The target was an LTD domain-containing protein from a Flavobacteriales bacterium.

Target sequence: MNKLYTLTLCIFSVIAFSSCEKCSTCTTTSEDPETFGTVITDEVCGSGRDYDDQIEIYNTANWDCVEND

Starting antibody Fv, each chain numbered sequentially: VH: EVQLVESGGGLVQPGGSLRLSCAASGFTFSDYEMHWVRQAPGKGLEWVAGIDPGDGDTYYADSVKGRFTISADTSKNTAYLQMNSLRAEDTAVYYCARTGYDYPYYIKYWGQGTLVTVSS VL: DIQMTQSPSSLSASVGDRVTITCRASQDVFVFLAWYQQKPGKAPKLLISWASILQSGVPSRFSGSGSGTDFTLTISSLQPEDFATYYCQQYLSTPLTFGQGTKVEIK

In silico complex, binder last:
Amino acid sequence: MNKLYTLTLCIFSVIAFSSCEKCSTCTTTSEDPETFGTVITDEVCGSGRDYDDQIEIYNTANWDCVEND
Amino acid sequence: EVQLVESGGGLVQPGGSLRLSCAASGFTFSDYEMHWVRQAPGKGLEWVAGIDPGDGDTYYADSVKGRFTISADTSKNTAYLQMNSLRAEDTAVYYCARTGYDYPYYIKYWGQGTLVTVSS
Amino acid sequence: DIQMTQSPSSLSASVGDRVTITCRASQDVFVFLAWYQQKPGKAPKLLISWASILQSGVPSRFSGSGSGTDFTLTISSLQPEDFATYYCQQYLSTPLTFGQGTKVEIK
């Protein structure tokens, strides 16, 4: 998906009720002996409190979430 | 090598009690959650209870809440399931299980199970 | 509670076939999904964690995919030793819940 296209959709959402989708990439590295060093990644997309709550689930699990550009 | 050995299963009448034990070895006991999962004859897997031996937090399935108590004795590397007010639907093979290290915890190692039969 | 629904409940396939089992969660479980194999009279064995990460010693013909609510376990070339029942399990939150199981029979 083009970032410029995503920003355009955000502008329309803000006009409607300040709803704007954003995405983060969440990553962890396994410390369990049998999977040690394995990198696990998931993308989280959403807006507002629902998005923040999803990010908090990953943060509670000690994943590192970085917002996509 | 991780080993989990269940004991204490048997035949009991409805309303009776049993205590299951799970002797654990091959890992640092306080680093991992211990769980009980049961399987009724010919049926699927059902999670029953879990405990964090480090801080003593416990978790229960609704079907056993108030009747079953999970506990752990870190000095003996042993988890327990005290089952009170047993019902016919509690008849199952009971597996002791240990989680992986990474949070959220998934079940990783299983014992061979002990059979509990609740029958008049 | 998060309910897990597997499909199919059973299947028969030939050695060498590609087998696909699906698991659907009643709400988002992200990648916190495990797959287990259970042979008759034995305890379950963990195959896959985080939806897609093979555990040590699991043959590479097993693979998992999915995130969110829809998950798939694939056996790329079914072997006679793969006769078993397969369970998915979410571990996002307690109560931990399993799918009802998928029995795989080898012709």

Every structure and binding outcome described here came from computation, not from measurement.

The first mutant was H:Y103→E, in CDR-H3 (H: and L: mark the heavy and light chains; target residues have no prefix). Predicted affinity worsened. The glutamate kept the tyrosine's packing against A61 and added hydrogen bonds to N62 and, through its backbone, W63. However, the bonds from H:Y101 to D32 and H:Y109 to E34 disappeared, possibly outweighing those gains. The starting Fv remained the working design.

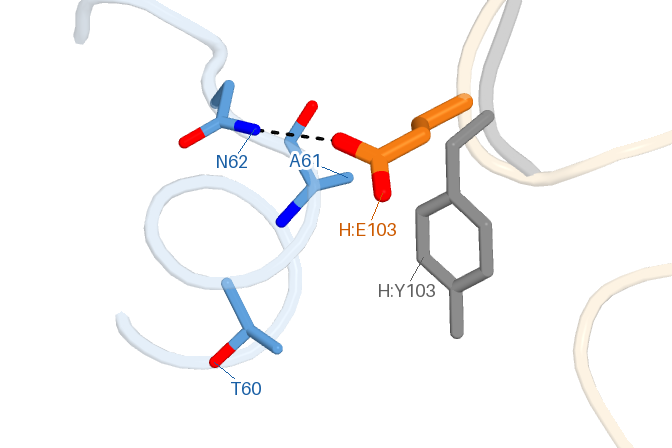
H:Y103→E beside T60, A61 and N62, with the old side chain gray, the new one orange and target residues blue. Throughout, dashed lines are the polar contacts of just the one model drawn; the discussion ignores those that don't recur across predictions.

When L:S56→R was introduced in CDR-L2, the modelled complex was about as tight as before. Serine had only grazed E34, whereas arginine packed against it, though without forming a salt bridge. The substitution was not kept.

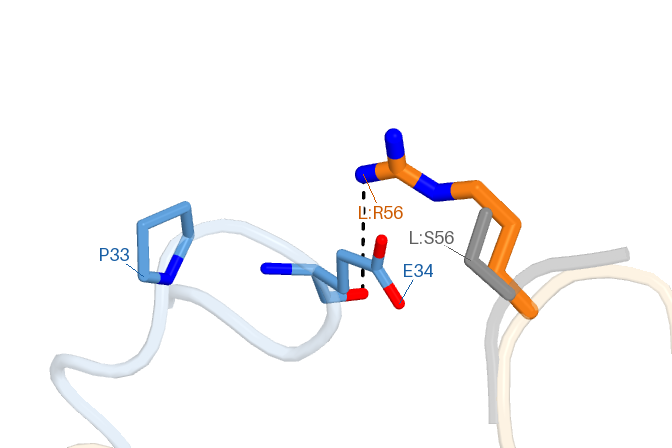
L:S56→R near P33 and E34.

Judged against the working design, H:Y103→E + L:D28→H + L:F30→H + L:V31→I improved predicted binding. In CDR-L1, L:H30 retained packing against Q54 and Y58 and added a hydrogen bond to Y58, while L:L92 took over its contact with I57. L:I31 touched D42 but no longer W63. L:H28 made no lasting contact, although removing an aspartate may have suited this acidic target. H:E103 again bonded to N62 and W63, and this time the H:Y109 bond to E34 survived. Since H:Y103→E had hurt alone, the gain presumably needed at least one light-chain change. All four were carried forward.

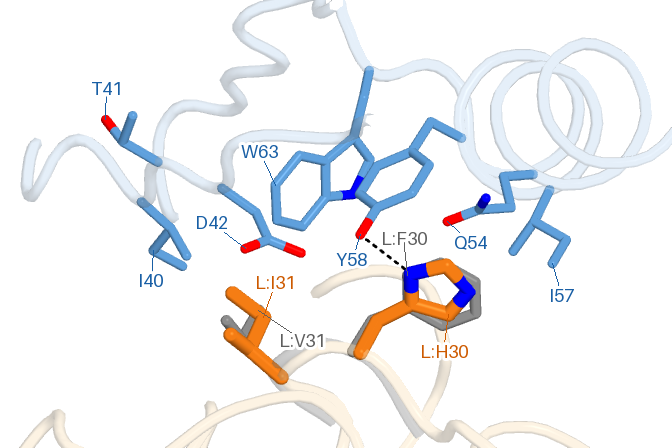
L:F30→H and L:V31→I among D42, Q54, I57, Y58 and W63.

The L:L92→Q mutant matched the working design in predicted binding. This CDR-L3 position traded packing against I57 for a hydrogen bond to Q54. The L:H30 bond moved from Y58 to Q54, H:P104 shifted from A61 to W63, and H:E103 lost its bond to N62. The exchanges apparently balanced out, and leucine stayed.

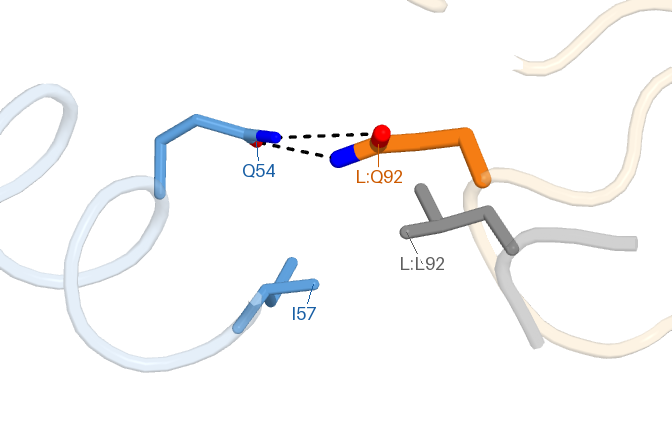
L:L92→Q beside Q54 and I57.

Under L:I31→R, predicted affinity went down sharply. Arginine kept the isoleucine's contact with D42, added packing against I40 and hydrogen-bonded to the T41 backbone, so the contacts did not explain the drop. Confining a long, charged side chain against this strand without a salt bridge may have been costly. Isoleucine was retained.

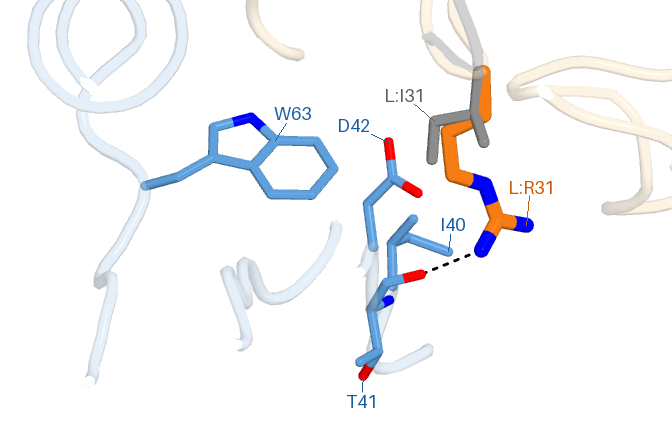
L:I31→R with I40, T41, D42 and W63.

Next came H:Y101→F + H:E103→Y + L:I31→R. Computed affinity worsened, and the pose shifted. H:F101 exchanged packing against D32 and P33 for E31 and a backbone hydrogen bond to D32. H:Y103 gave up the bonds to N62 and W63 and reached T60 and the N-terminal N2, K3 and L4. L:R31 repeated its earlier contacts. The loss was smaller than with that arginine alone, suggesting that the heavy-chain pair partly compensated. The set was discarded.

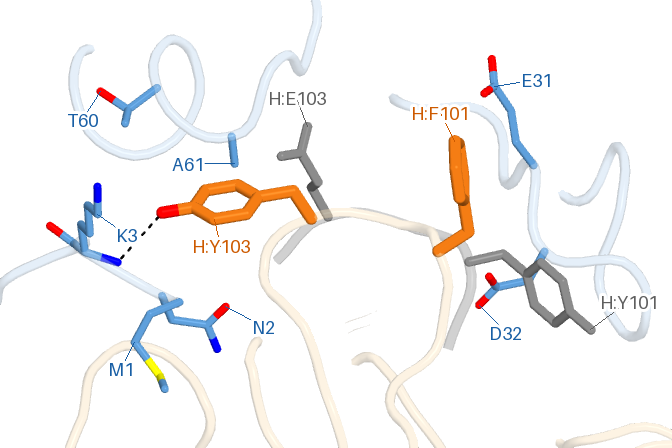
H:E103→Y and H:Y101→F near N2, K3, E31, D32, T60 and A61, with the old binder laid onto the new pose.

When H:Y106→F + L:F32→I + L:L92→K was introduced, predicted binding was essentially unchanged. Removing the H:Y106 hydroxyl removed its hydrogen bond to D32. L:I32 only brushed I57 and Y58, where phenylalanine had packed against Y58 and W63, and L:K92 preserved the I57 contact. Bonds to N62 and Y58 were also lost, perhaps offset by restored bonds from H:Y101 to D32 and H:Y109 to E34. None of the three was adopted.

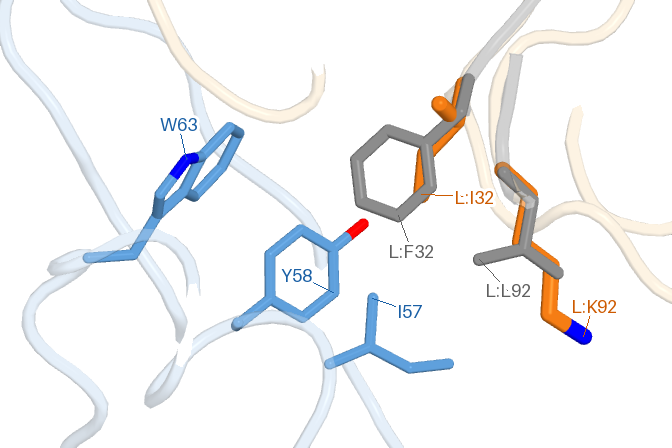
L:F32→I and L:L92→K facing I57, Y58 and W63.

Compared with the working design, H:D102→G + H:K108→T + L:H30→Y + L:F32→G greatly diminished predicted binding. The glycines erased the H:D102 hydrogen bonds to S30 and the E31 backbone, and the L:F32 packing against Y58 and W63. Threonine could not replace the H:K108 salt bridges to D32 and E34. L:Y30 gained I57 but lost the bond to Y58. Stripping two patches at once probably caused the drop, though no single substitution could be blamed. The mutant was set aside.

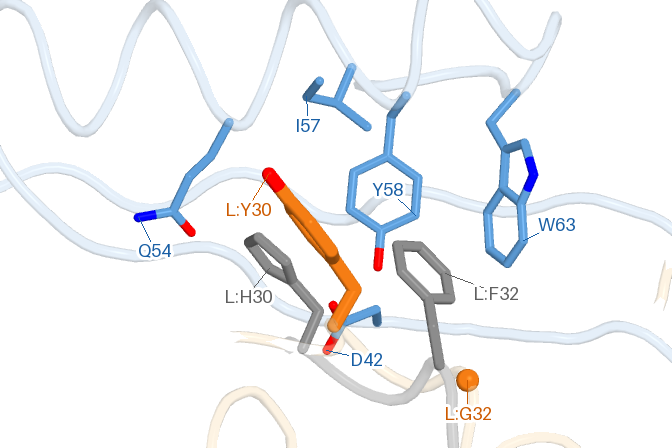
L:H30→Y and L:F32→G among D42, Q54, I57, Y58 and W63.

The L:F32→Y mutant fell far below the working design in modelled binding. Its ring packed against I57 and Y58 instead of Y58 and W63, and H:E103 lost its contacts with A61, N62 and W63. Because the smaller, nonpolar isoleucine had been tolerated in combination, the likely problem was accommodating the added hydroxyl. Phenylalanine stayed.

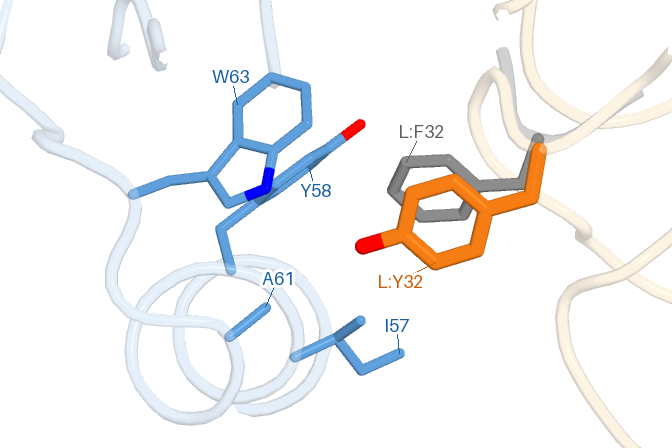
L:F32→Y with I57, Y58, A61 and W63.

Under L:L54→I, expected affinity held steady. Both isomers only skimmed T35, consistent with a peripheral position in CDR-L2. The working design was left as it was.

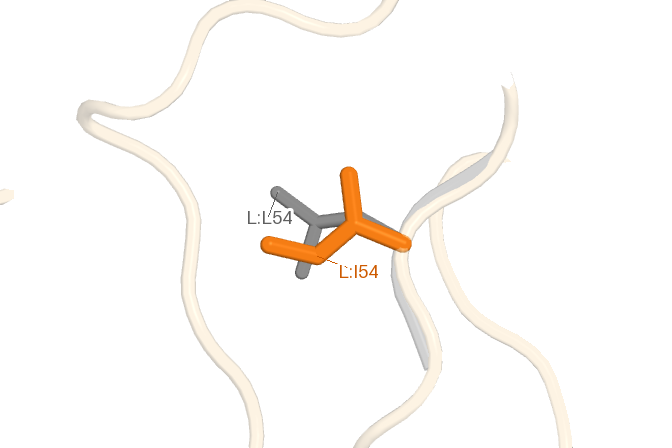
L:L54→I, with no target residue close enough to be drawn.

The next mutant combined H:Y101→F + L:S56→H + L:L96→W. Predicted affinity improved. H:F101 again left D32 and P33 to pack against E31, with its backbone bonding to D32. L:H56 packed against E34 and bonded to it backbone to backbone, much like the serine in the working design. Neither leucine nor tryptophan at L:96 made a stable target contact. Nearby, H:D102 gained a backbone bond to D32 and H:Y109 a bond to E34, while D32 lost its H:Y106 bond and H:K108 salt bridge. A better fit along this acidic loop was a plausible cause, but no substitution was isolated. All three entered the working design.

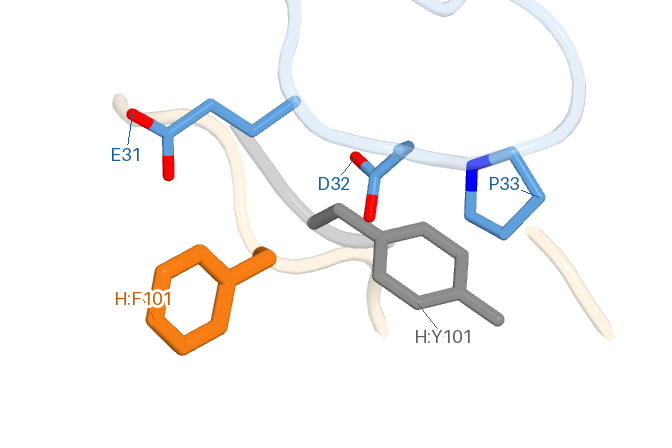
H:Y101→F beside E31, D32 and P33.

When H:P104→D was introduced, the complex was predicted to be far weaker. Proline had rested against A61, but the mutant gave no reliable pose from which to read new contacts. Aspartate may have loosened CDR-H3 or brought unwelcome charge toward an acidic surface. Proline was kept.

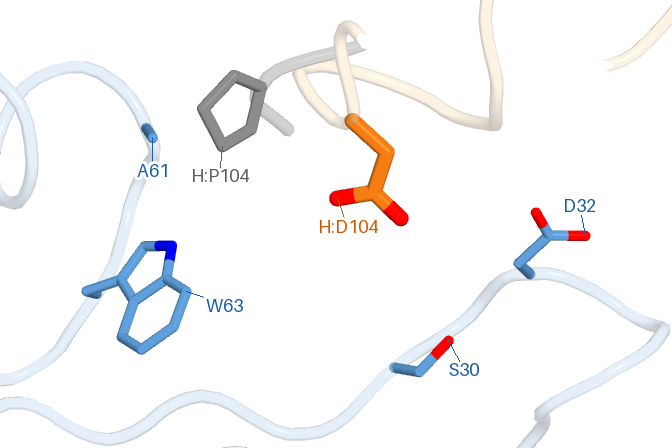
H:P104→D with S30, D32, A61 and W63.

Judged against the working design, H:F101→Q conferred stronger predicted binding. Glutamine gave up the ring's packing against E31 but preserved the backbone hydrogen bond to D32. H:K108 recovered its D32 salt bridge while losing its packing against E34. A flexible, polar side chain may have suited this charged loop better than a ring. The substitution was carried forward.

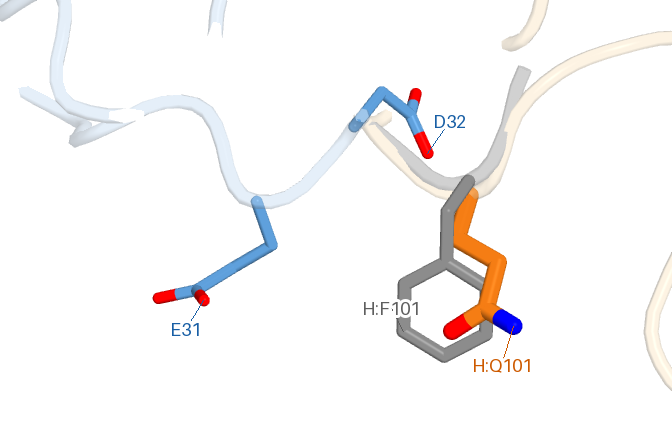
H:F101→Q beside E31 and D32.

The H:E103→A + L:H30→N + L:W50→L mutant underperformed the working design by a wide margin in predicted binding. Alanine kept the A61 contact and the backbone bond to W63 but lost N62. Asparagine still bonded to Y58, without the histidine's packing against Q54 and Y58. In CDR-L2, leucine reached I40 and W63 but, unlike tryptophan, not T35. L:F32 also lost W63. The three smaller side chains probably left a looser interface, though their effects could not be separated, and none was kept.

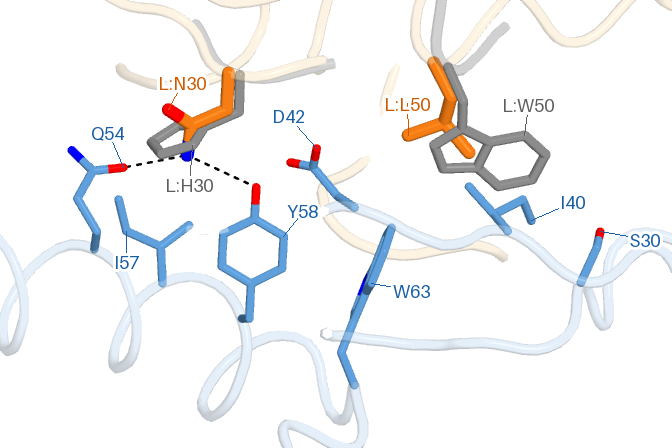
L:H30→N and L:W50→L among I40, Q54, Y58 and W63.

Under L:L54→G, computed affinity hardly moved. Glycine, like leucine and isoleucine, made only glancing contact with T35, suggesting that this side chain contributed little. Leucine remained.

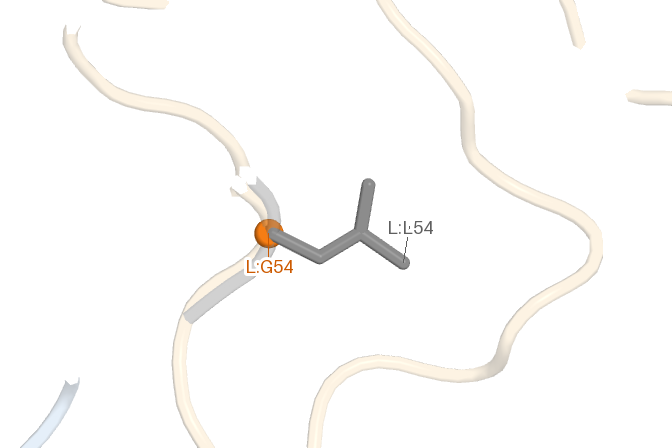
L:L54→G, with no target residue near enough to show.

The best design overall was the one reached with H:F101→Q, and it was predicted to bind far better than the starting Fv. Relative to the start, it carried H:Y101→Q + H:Y103→E + L:D28→H + L:F30→H + L:V31→I + L:S56→H + L:L96→W.

Final sequence: VH: EVQLVESGGGLVQPGGSLRLSCAASGFTFSDYEMHWVRQAPGKGLEWVAGIDPGDGDTYYADSVKGRFTISADTSKNTAYLQMNSLRAEDTAVYYCARTGQDEPYYIKYWGQGTLVTVSS VL: DIQMTQSPSSLSASVGDRVTITCRASQHVHIFLAWYQQKPGKAPKLLISWASILQHGVPSRFSGSGSGTDFTLTISSLQPEDFATYYCQQYLSTPWTFGQGTKVEIK

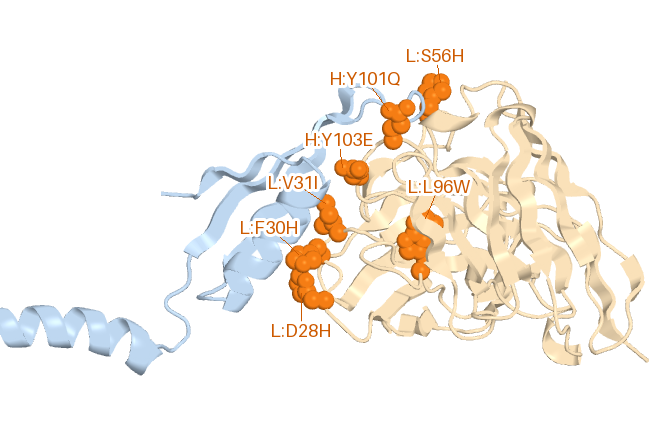
The final complex, with the target pale blue, the binder pale orange and side chains that differ from the start as orange spheres.

The predictions favored a polar grip on the target's S30–E34 stretch: aspartate at H:102 for hydrogen bonds, lysine at H:108 for salt bridges to D32 and E34, and tyrosine at H:109 bonding to E34. At H:101, whose backbone bonded to D32, glutamine was preferred to phenylalanine. Around A61–W63, they favored proline at H:104, while glutamate at H:103 appeared in an improvement only alongside CDR-L1 changes.

From the light chain, the predictions favored mostly rings and nonpolar packing: histidine at L:30 against Q54 and Y58, isoleucine at L:31 beside D42, phenylalanine at L:32 against Y58 and W63, and tryptophan at L:50 across T35, I40 and W63. Support for L:30, L:50, H:102 and H:108 came from combined substitutions, and for H:109 from contacts alone. L:54, L:56 and L:92 tolerated the changes tried. The things to avoid were arginine at L:31, tyrosine at L:32, aspartate at H:104, and shrinking several contacting side chains at once.